# Substitutions in a minibinder against a DUF736 protein

The binder covered a surface of β-strands and adjoining loops on its target, a DUF736 domain-containing protein from Bradyrhizobium sp. Valines and tyrosines lay along the strands, interspersed with polar and charged residues.

Target sequence: MGPWTGRDRDSDQTFTRAEDGSFTGTIKTLSLNVKARLLPAEPSQSEKAPNLRVMAGTIEIGAAWQRTSKENTIYHSVKLDDPSFPAPIYANLVAVDDAYALVWSR

Starting sequence of the 80-residue binder: SDEEEEAVERLARLLKVAYELAKAVFGDPGDDDDDDEAEGFKMSIRNYAAYLASQYGPLIKNNKDLKKKFEKFVKVISNN

The two are predicted to dock like this:
Amino acid sequence: MGPWTGRDRDSDQTFTRAEDGSFTGTIKTLSLNVKARLLPAEPSQSEKAPNLRVMAGTIEIGAAWQRTSKENTIYHSVKLDDPSFPAPIYANLVAVDDAYALVWSR
Amino acid sequence: SDEEEEAVERLARLLKVAYELAKAVFGDPGDDDDDDEAEGFKMSIRNYAAYLASQYGPLIKNNKDLKKKFEKFVKVISNN
């Protein structure tokens, strides 16, 4: 176990990947402090359909798309959008050390 | 101190990741550059750069390696 299981204390939005391809972590903002899971989405015929659903408990609050950079780095584009949000939240999920960081700011 | 050294090392790793992410999102992205969602993801990274400057400015300014890494990251998001 490393000395850090997440990011520094100012940005505590670290996710852990499970063998089934899901991610689990916490999304913290001024108005939002929820445990979230990114779960594999059902297959879709739409080429723009998300690869993951973002869940807070039983409530779907967003979606994520797996991307591959031109340098062959895999990351996820994550959009959080729920009727209770004043605006969508756009974030990127990226590997950092032995975990994943949700990189965003509004 | 040991706490400062660990913070420097962690921030260096964060800046490396931020730079690689910026290259991926802002680099030659193809036909989807005008997409509203694509612009949202880019703006989120720009806002993240401002956040890092706000939270870690003194540490970045006082460490030559961190300053170079931060400037490299900012250059990618500013030139695209």

The binder met this surface mainly through its first two helices. All structures and binding changes here came from computational prediction, and none was measured. Each trial was compared with the parent sequence, the best design up to that point.

## 1. Positions 40 and 56

Changing glycine 40 to isoleucine and tyrosine 56 to asparagine, both in helix 2, was predicted to be harmful. Gly40 had grazed the target's Tyr90, while Tyr56 had no consistent contact. The variant could not be placed reliably on the target. Isoleucine may have crowded Tyr90, but neither substitution was tested alone.

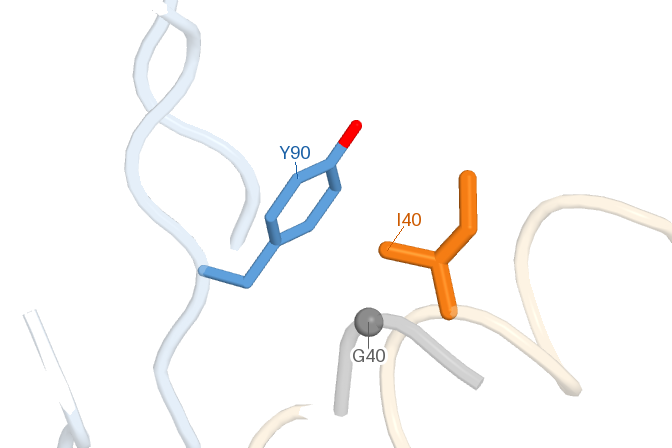
Glycine 40 to isoleucine beside target Tyr90, with the old residue gray, the new one orange and the target blue. Throughout, dashed lines are the polar contacts of just the one model drawn; only those that persist from model to model count as bonds in the text.

## 2. Position 41

Phenylalanine 41 to leucine was predicted to be harmful. From helix 2, the ring had rested against target Ser77, Val78, Tyr90 and Ala91, and without it the binding pose became uncertain. Leucine is also hydrophobic, so the ring's size and flatness probably mattered.

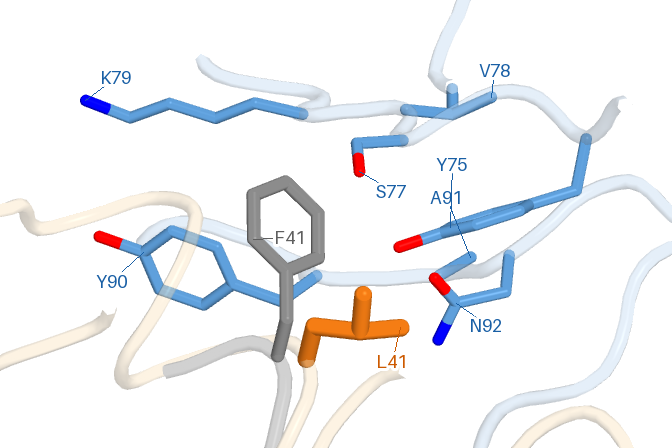
Phenylalanine 41 to leucine, overlaid on the parent's pose, with target Ser77, Val78, Tyr90 and Ala91.

## 3. Position 51

Tyrosine 51 to histidine made essentially no predicted difference. Either ring only brushed target Ser105 from helix 2, suggesting a peripheral position. The parent sequence kept tyrosine.

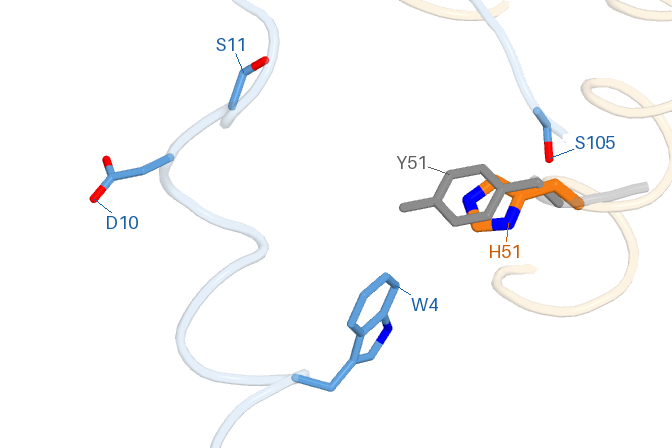
Tyrosine 51 to histidine, with target Trp4, Asp10, Ser11 and Ser105.

## 4. Position 24

The prediction for alanine 24 to valine was a harmful one. In helix 1, alanine's methyl group had sat against target Ser69 and Tyr75. Valine gave no dependable pose, perhaps because its branched side chain needed more room.

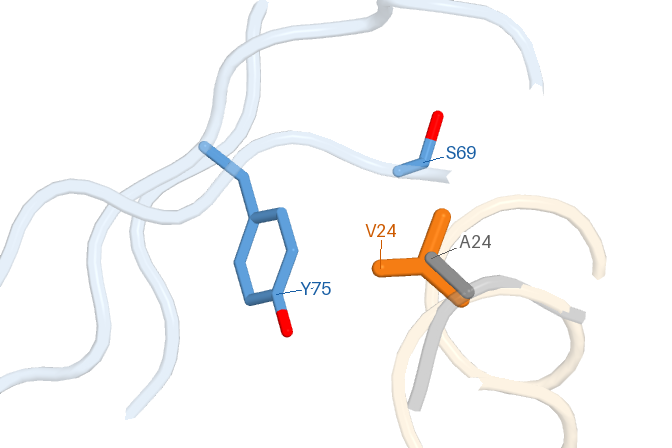
Alanine 24 to valine, with target Ser69 and Tyr75.

## 5. Position 48

Tyrosine 48 to phenylalanine was predicted to be helpful and entered the parent sequence. Both rings reached from helix 2 to target Val103, so the contacts did not explain the gain. Removing the hydroxyl may have made the ring easier to bury against a nonpolar neighbor.

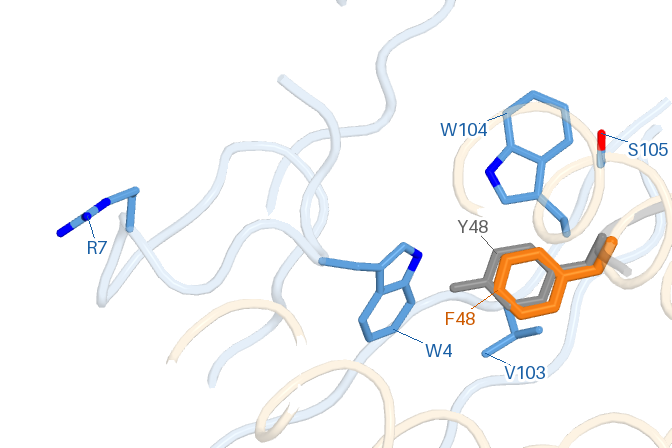
Tyrosine 48 to phenylalanine, with target Val103, Trp104 and Ser105.

## 6. Position 41

Phenylalanine 41 to glutamine was predicted to be very harmful. The ring's fit against target Ser77, Val78, Tyr90 and Ala91 gave way to an uncertain pose. A flexible, polar amide probably replaced neither its shape nor its hydrophobic surface.

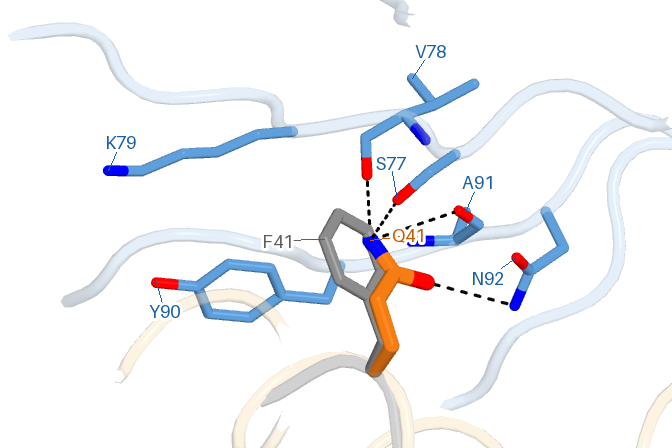
Phenylalanine 41 to glutamine, with target Ser77, Val78, Tyr90 and Ala91.

## 7. Position 20

A helpful effect was predicted for glutamate 20 to isoleucine, which was carried forward. Glutamate had no lasting contact in the parent, whereas isoleucine lightly touched target Val94 and Val96 from helix 1.

The binder also shifted. Its Lys16 gained contact with target Val96 and a salt bridge to Asp97, its Val17 traded target Val94 for Ala101, and its Leu21 left target Tyr75. The benefit could have come from this resettling or from placing a nonpolar group beside the valines.

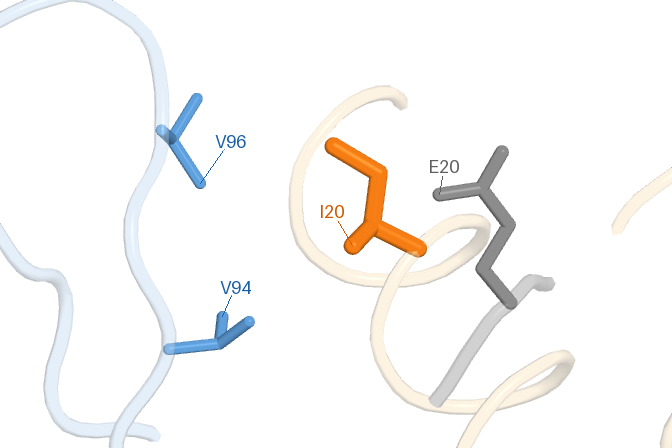
Glutamate 20 to isoleucine, with target Val94 and Val96.

## 8. Position 13

Arginine 13 to leucine, in helix 1, was predicted to be strongly harmful. Arginine had only skimmed target Thr14, and leucine settled against target Val96. However, binder Lys16 lost Val96, binder Val17 lost Ala101, and the backbone hydrogen bond from binder Phe41 to target Asn92 disappeared. These losses apparently outweighed the new contact.

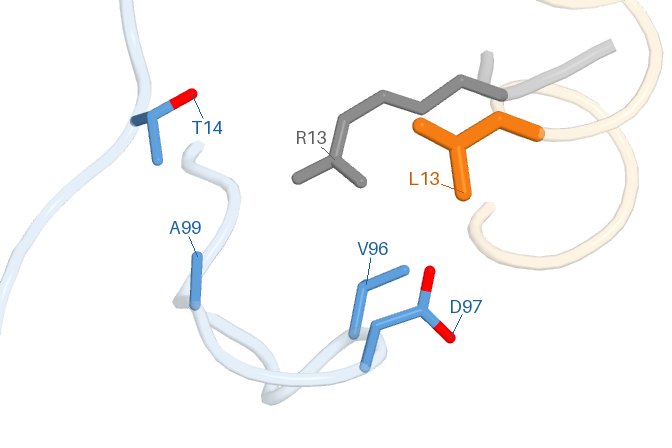
Arginine 13 to leucine, with target Thr14, Val96 and Asp97.

## 9. Position 24

Alanine 24 to histidine came out as very harmful in the prediction. Alanine now lay against target Thr73 and Tyr75, and histidine left the binder without a reliable placement. As with valine, excess bulk was a plausible cause.

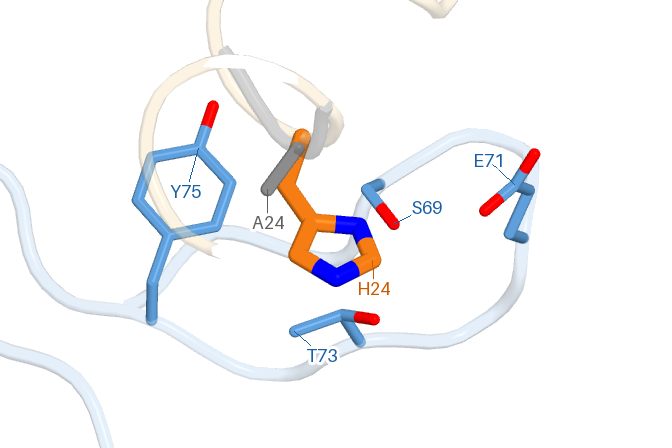
Alanine 24 to histidine, overlaid on the parent's pose, with target Thr73 and Tyr75.

## 10. Positions 24 and 51

Together, alanine 24 to isoleucine and tyrosine 51 to glutamine were predicted to be very harmful. Ala24 had fitted against target Thr73 and Tyr75, and Tyr51 had just reached Ser105. No convincing complex emerged. Earlier trials cast suspicion on position 24, though this pair could not separate the effects.

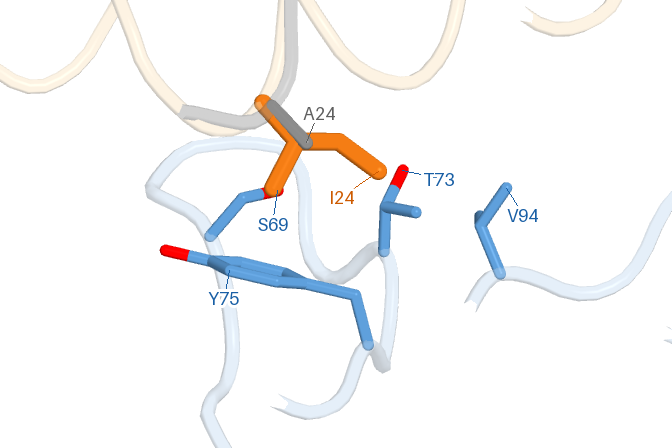
Alanine 24 to isoleucine, overlaid on the parent's pose, with target Ser69, Thr73 and Tyr75.

## 11. Position 37

Glutamate 37 to aspartate was predicted to be harmless, with no clear gain. This helix 2 position kept its packing, its salt bridge to target Lys79 and its hydrogen bond to Tyr90. The shorter acid apparently reached far enough, but the parent sequence retained glutamate.

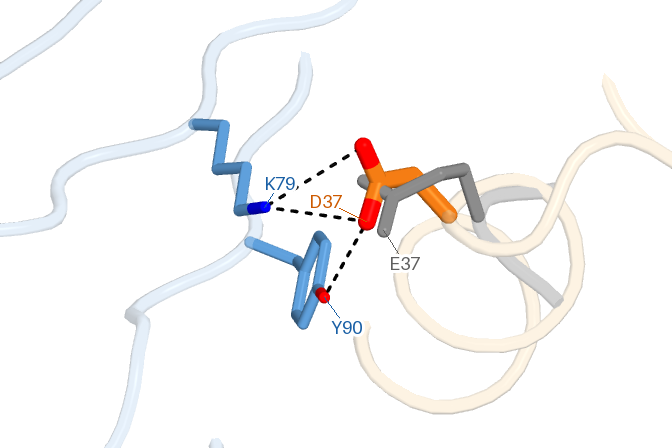
Glutamate 37 to aspartate, with target Lys79 and Tyr90.

## 12. Position 21

A severely harmful effect was predicted for leucine 21 to lysine. Leucine had nestled from helix 1 against target Asn92, Val94 and Val103, while lysine yielded no trustworthy pose. Burying a charge among valines was probably costly.

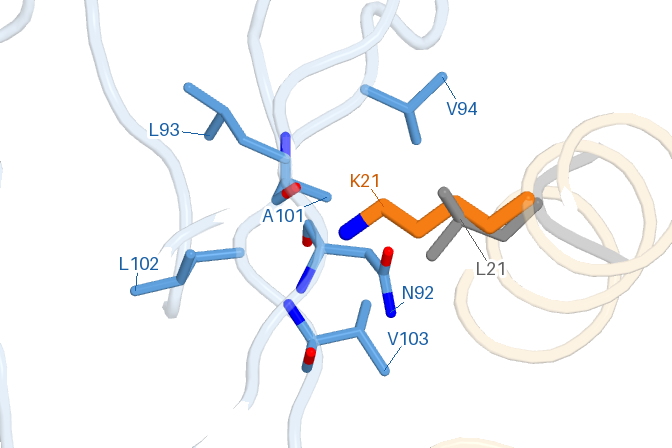
Leucine 21 to lysine, overlaid on the parent's pose, with target Asn92, Val94 and Val103.

## 13. Positions 21 and 37

Leucine 21 to tyrosine with glutamate 37 to arginine was predicted to be very harmful. Leu21 had contacted target Asn92, Val94 and Val103, and Glu37 had engaged Lys79 and Tyr90. The variant's placement was uncertain. Tyrosine may have been too large, arginine may have repelled Lys79, or both.

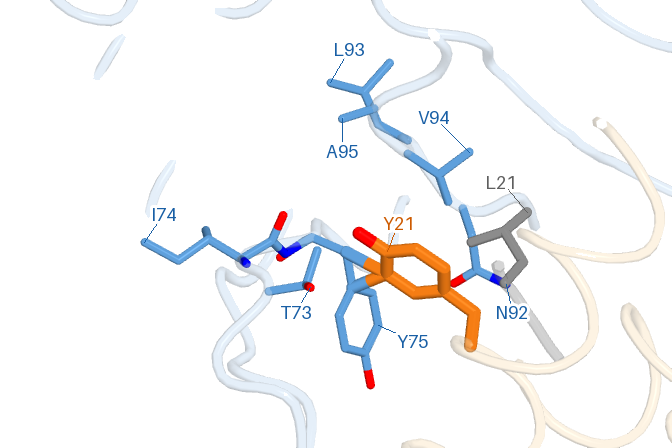
Leucine 21 to tyrosine, with target Tyr75, Asn92 and Val94.

## 14. Position 44

Serine 44 to valine, in helix 2, was predicted to be highly harmful. Serine had touched target Tyr90 and hydrogen-bonded to the backbone of Tyr90 and Ser105. Valine adds bulk and lacks a hydroxyl, which could explain why no reliable pose remained.

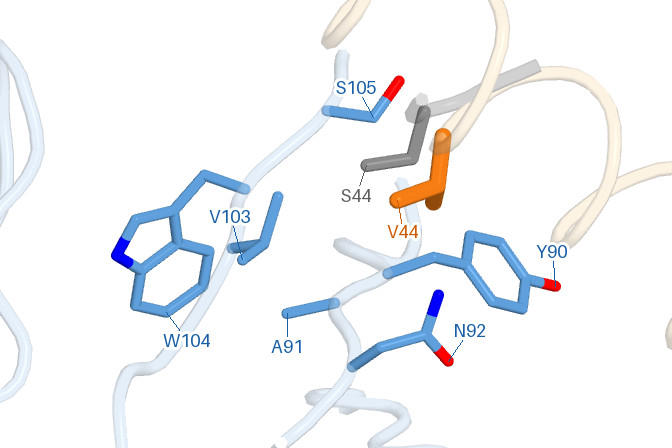
Serine 44 to valine, with target Tyr90, Asn92 and Ser105.

## 15. Position 37

Trimming glutamate 37 to alanine was predicted to be harmful. The salt bridge to target Lys79 and hydrogen bond to Tyr90 vanished, and alanine made no stable contact. Since aspartate had been tolerated, the carboxylate seemed to be the useful feature.

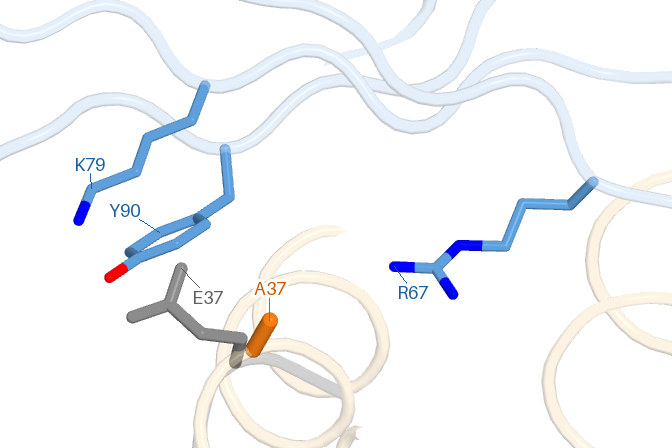
Glutamate 37 to alanine, with target Arg67, Lys79 and Tyr90.

## 16. Positions 2 and 17

Aspartate 2 to alanine with valine 17 to alanine was predicted to be very helpful, and both helix 1 substitutions joined the parent sequence. Position 2 had no persistent contact before or after. Position 17 kept target Val96 but lost Ala101, while binder Arg13 gained a hydrogen bond to target Thr14 and packing against Thr14 and Val96. A smaller residue at 17 may have let the helix settle closer, although neither substitution was isolated.

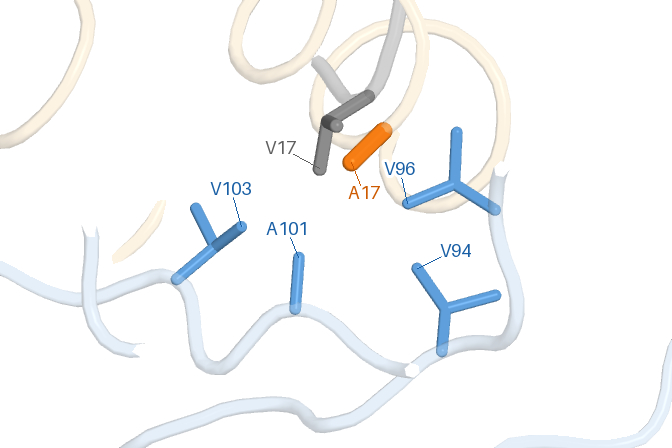
Valine 17 to alanine, with target Val94, Val96, Ala101 and Val103.

## 17. Position 41

In the updated parent sequence, phenylalanine 41 to glutamine was again predicted to be very harmful. This time a pose held. Where the ring had packed, glutamine hydrogen-bonded to target Ser77, Asn92 and the backbone of Val78 and Ala91, and still touched Tyr90. Binder Arg13 and Ala24 lost their packing against target Thr14 and Thr73, respectively. The new hydrogen bonds apparently could not compensate for the missing ring.

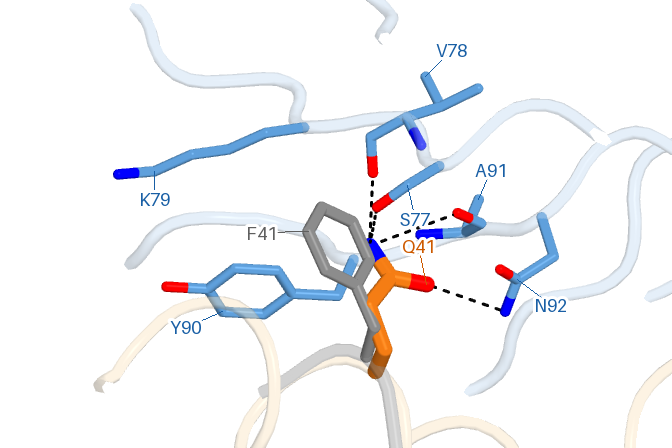
Phenylalanine 41 to glutamine, with target Ser77, Val78, Tyr90, Ala91 and Asn92.

## The resulting design

The best design came from trial 16: SAEEEEAVERLARLLKAAYILAKAVFGDPGDDDDDDEAEGFKMSIRNFAAYLASQYGPLIKNNKDLKKKFEKFVKVISNN

It carried aspartate 2 to alanine, valine 17 to alanine, glutamate 20 to isoleucine and tyrosine 48 to phenylalanine. Its predicted binding was far better than that of the start, and its interface was modelled with confidence.

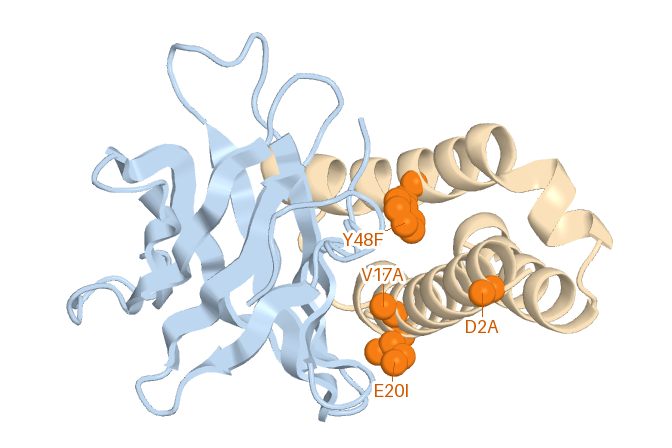
The final complex, with the target pale blue, the binder pale orange and side chains changed from the start as orange spheres.

## What the predictions favored

On binder helix 2, the predictions favored phenylalanine at 41 against the target strands around Val78 and Tyr90, and phenylalanine at 48 against Val103. They also favored serine at 44 to bond with the target backbone, and either acid at 37 to pair with target Lys79.

On helix 1, they favored leucine at 21 and isoleucine at 20 by the target's valines, a small alanine at 24 against Tyr75, and arginine at 13, which finally formed a salt bridge with target Asp12 and hydrogen bonds to Thr14 and the Tyr100 backbone. Alanine at 17 was supported only in combination with alanine at 2.

The changes to avoid were added bulk at 24, a positive charge at 21, leucine at 13, and loss of the ring at 41, the hydroxyl at 44 or the carboxylate at 37.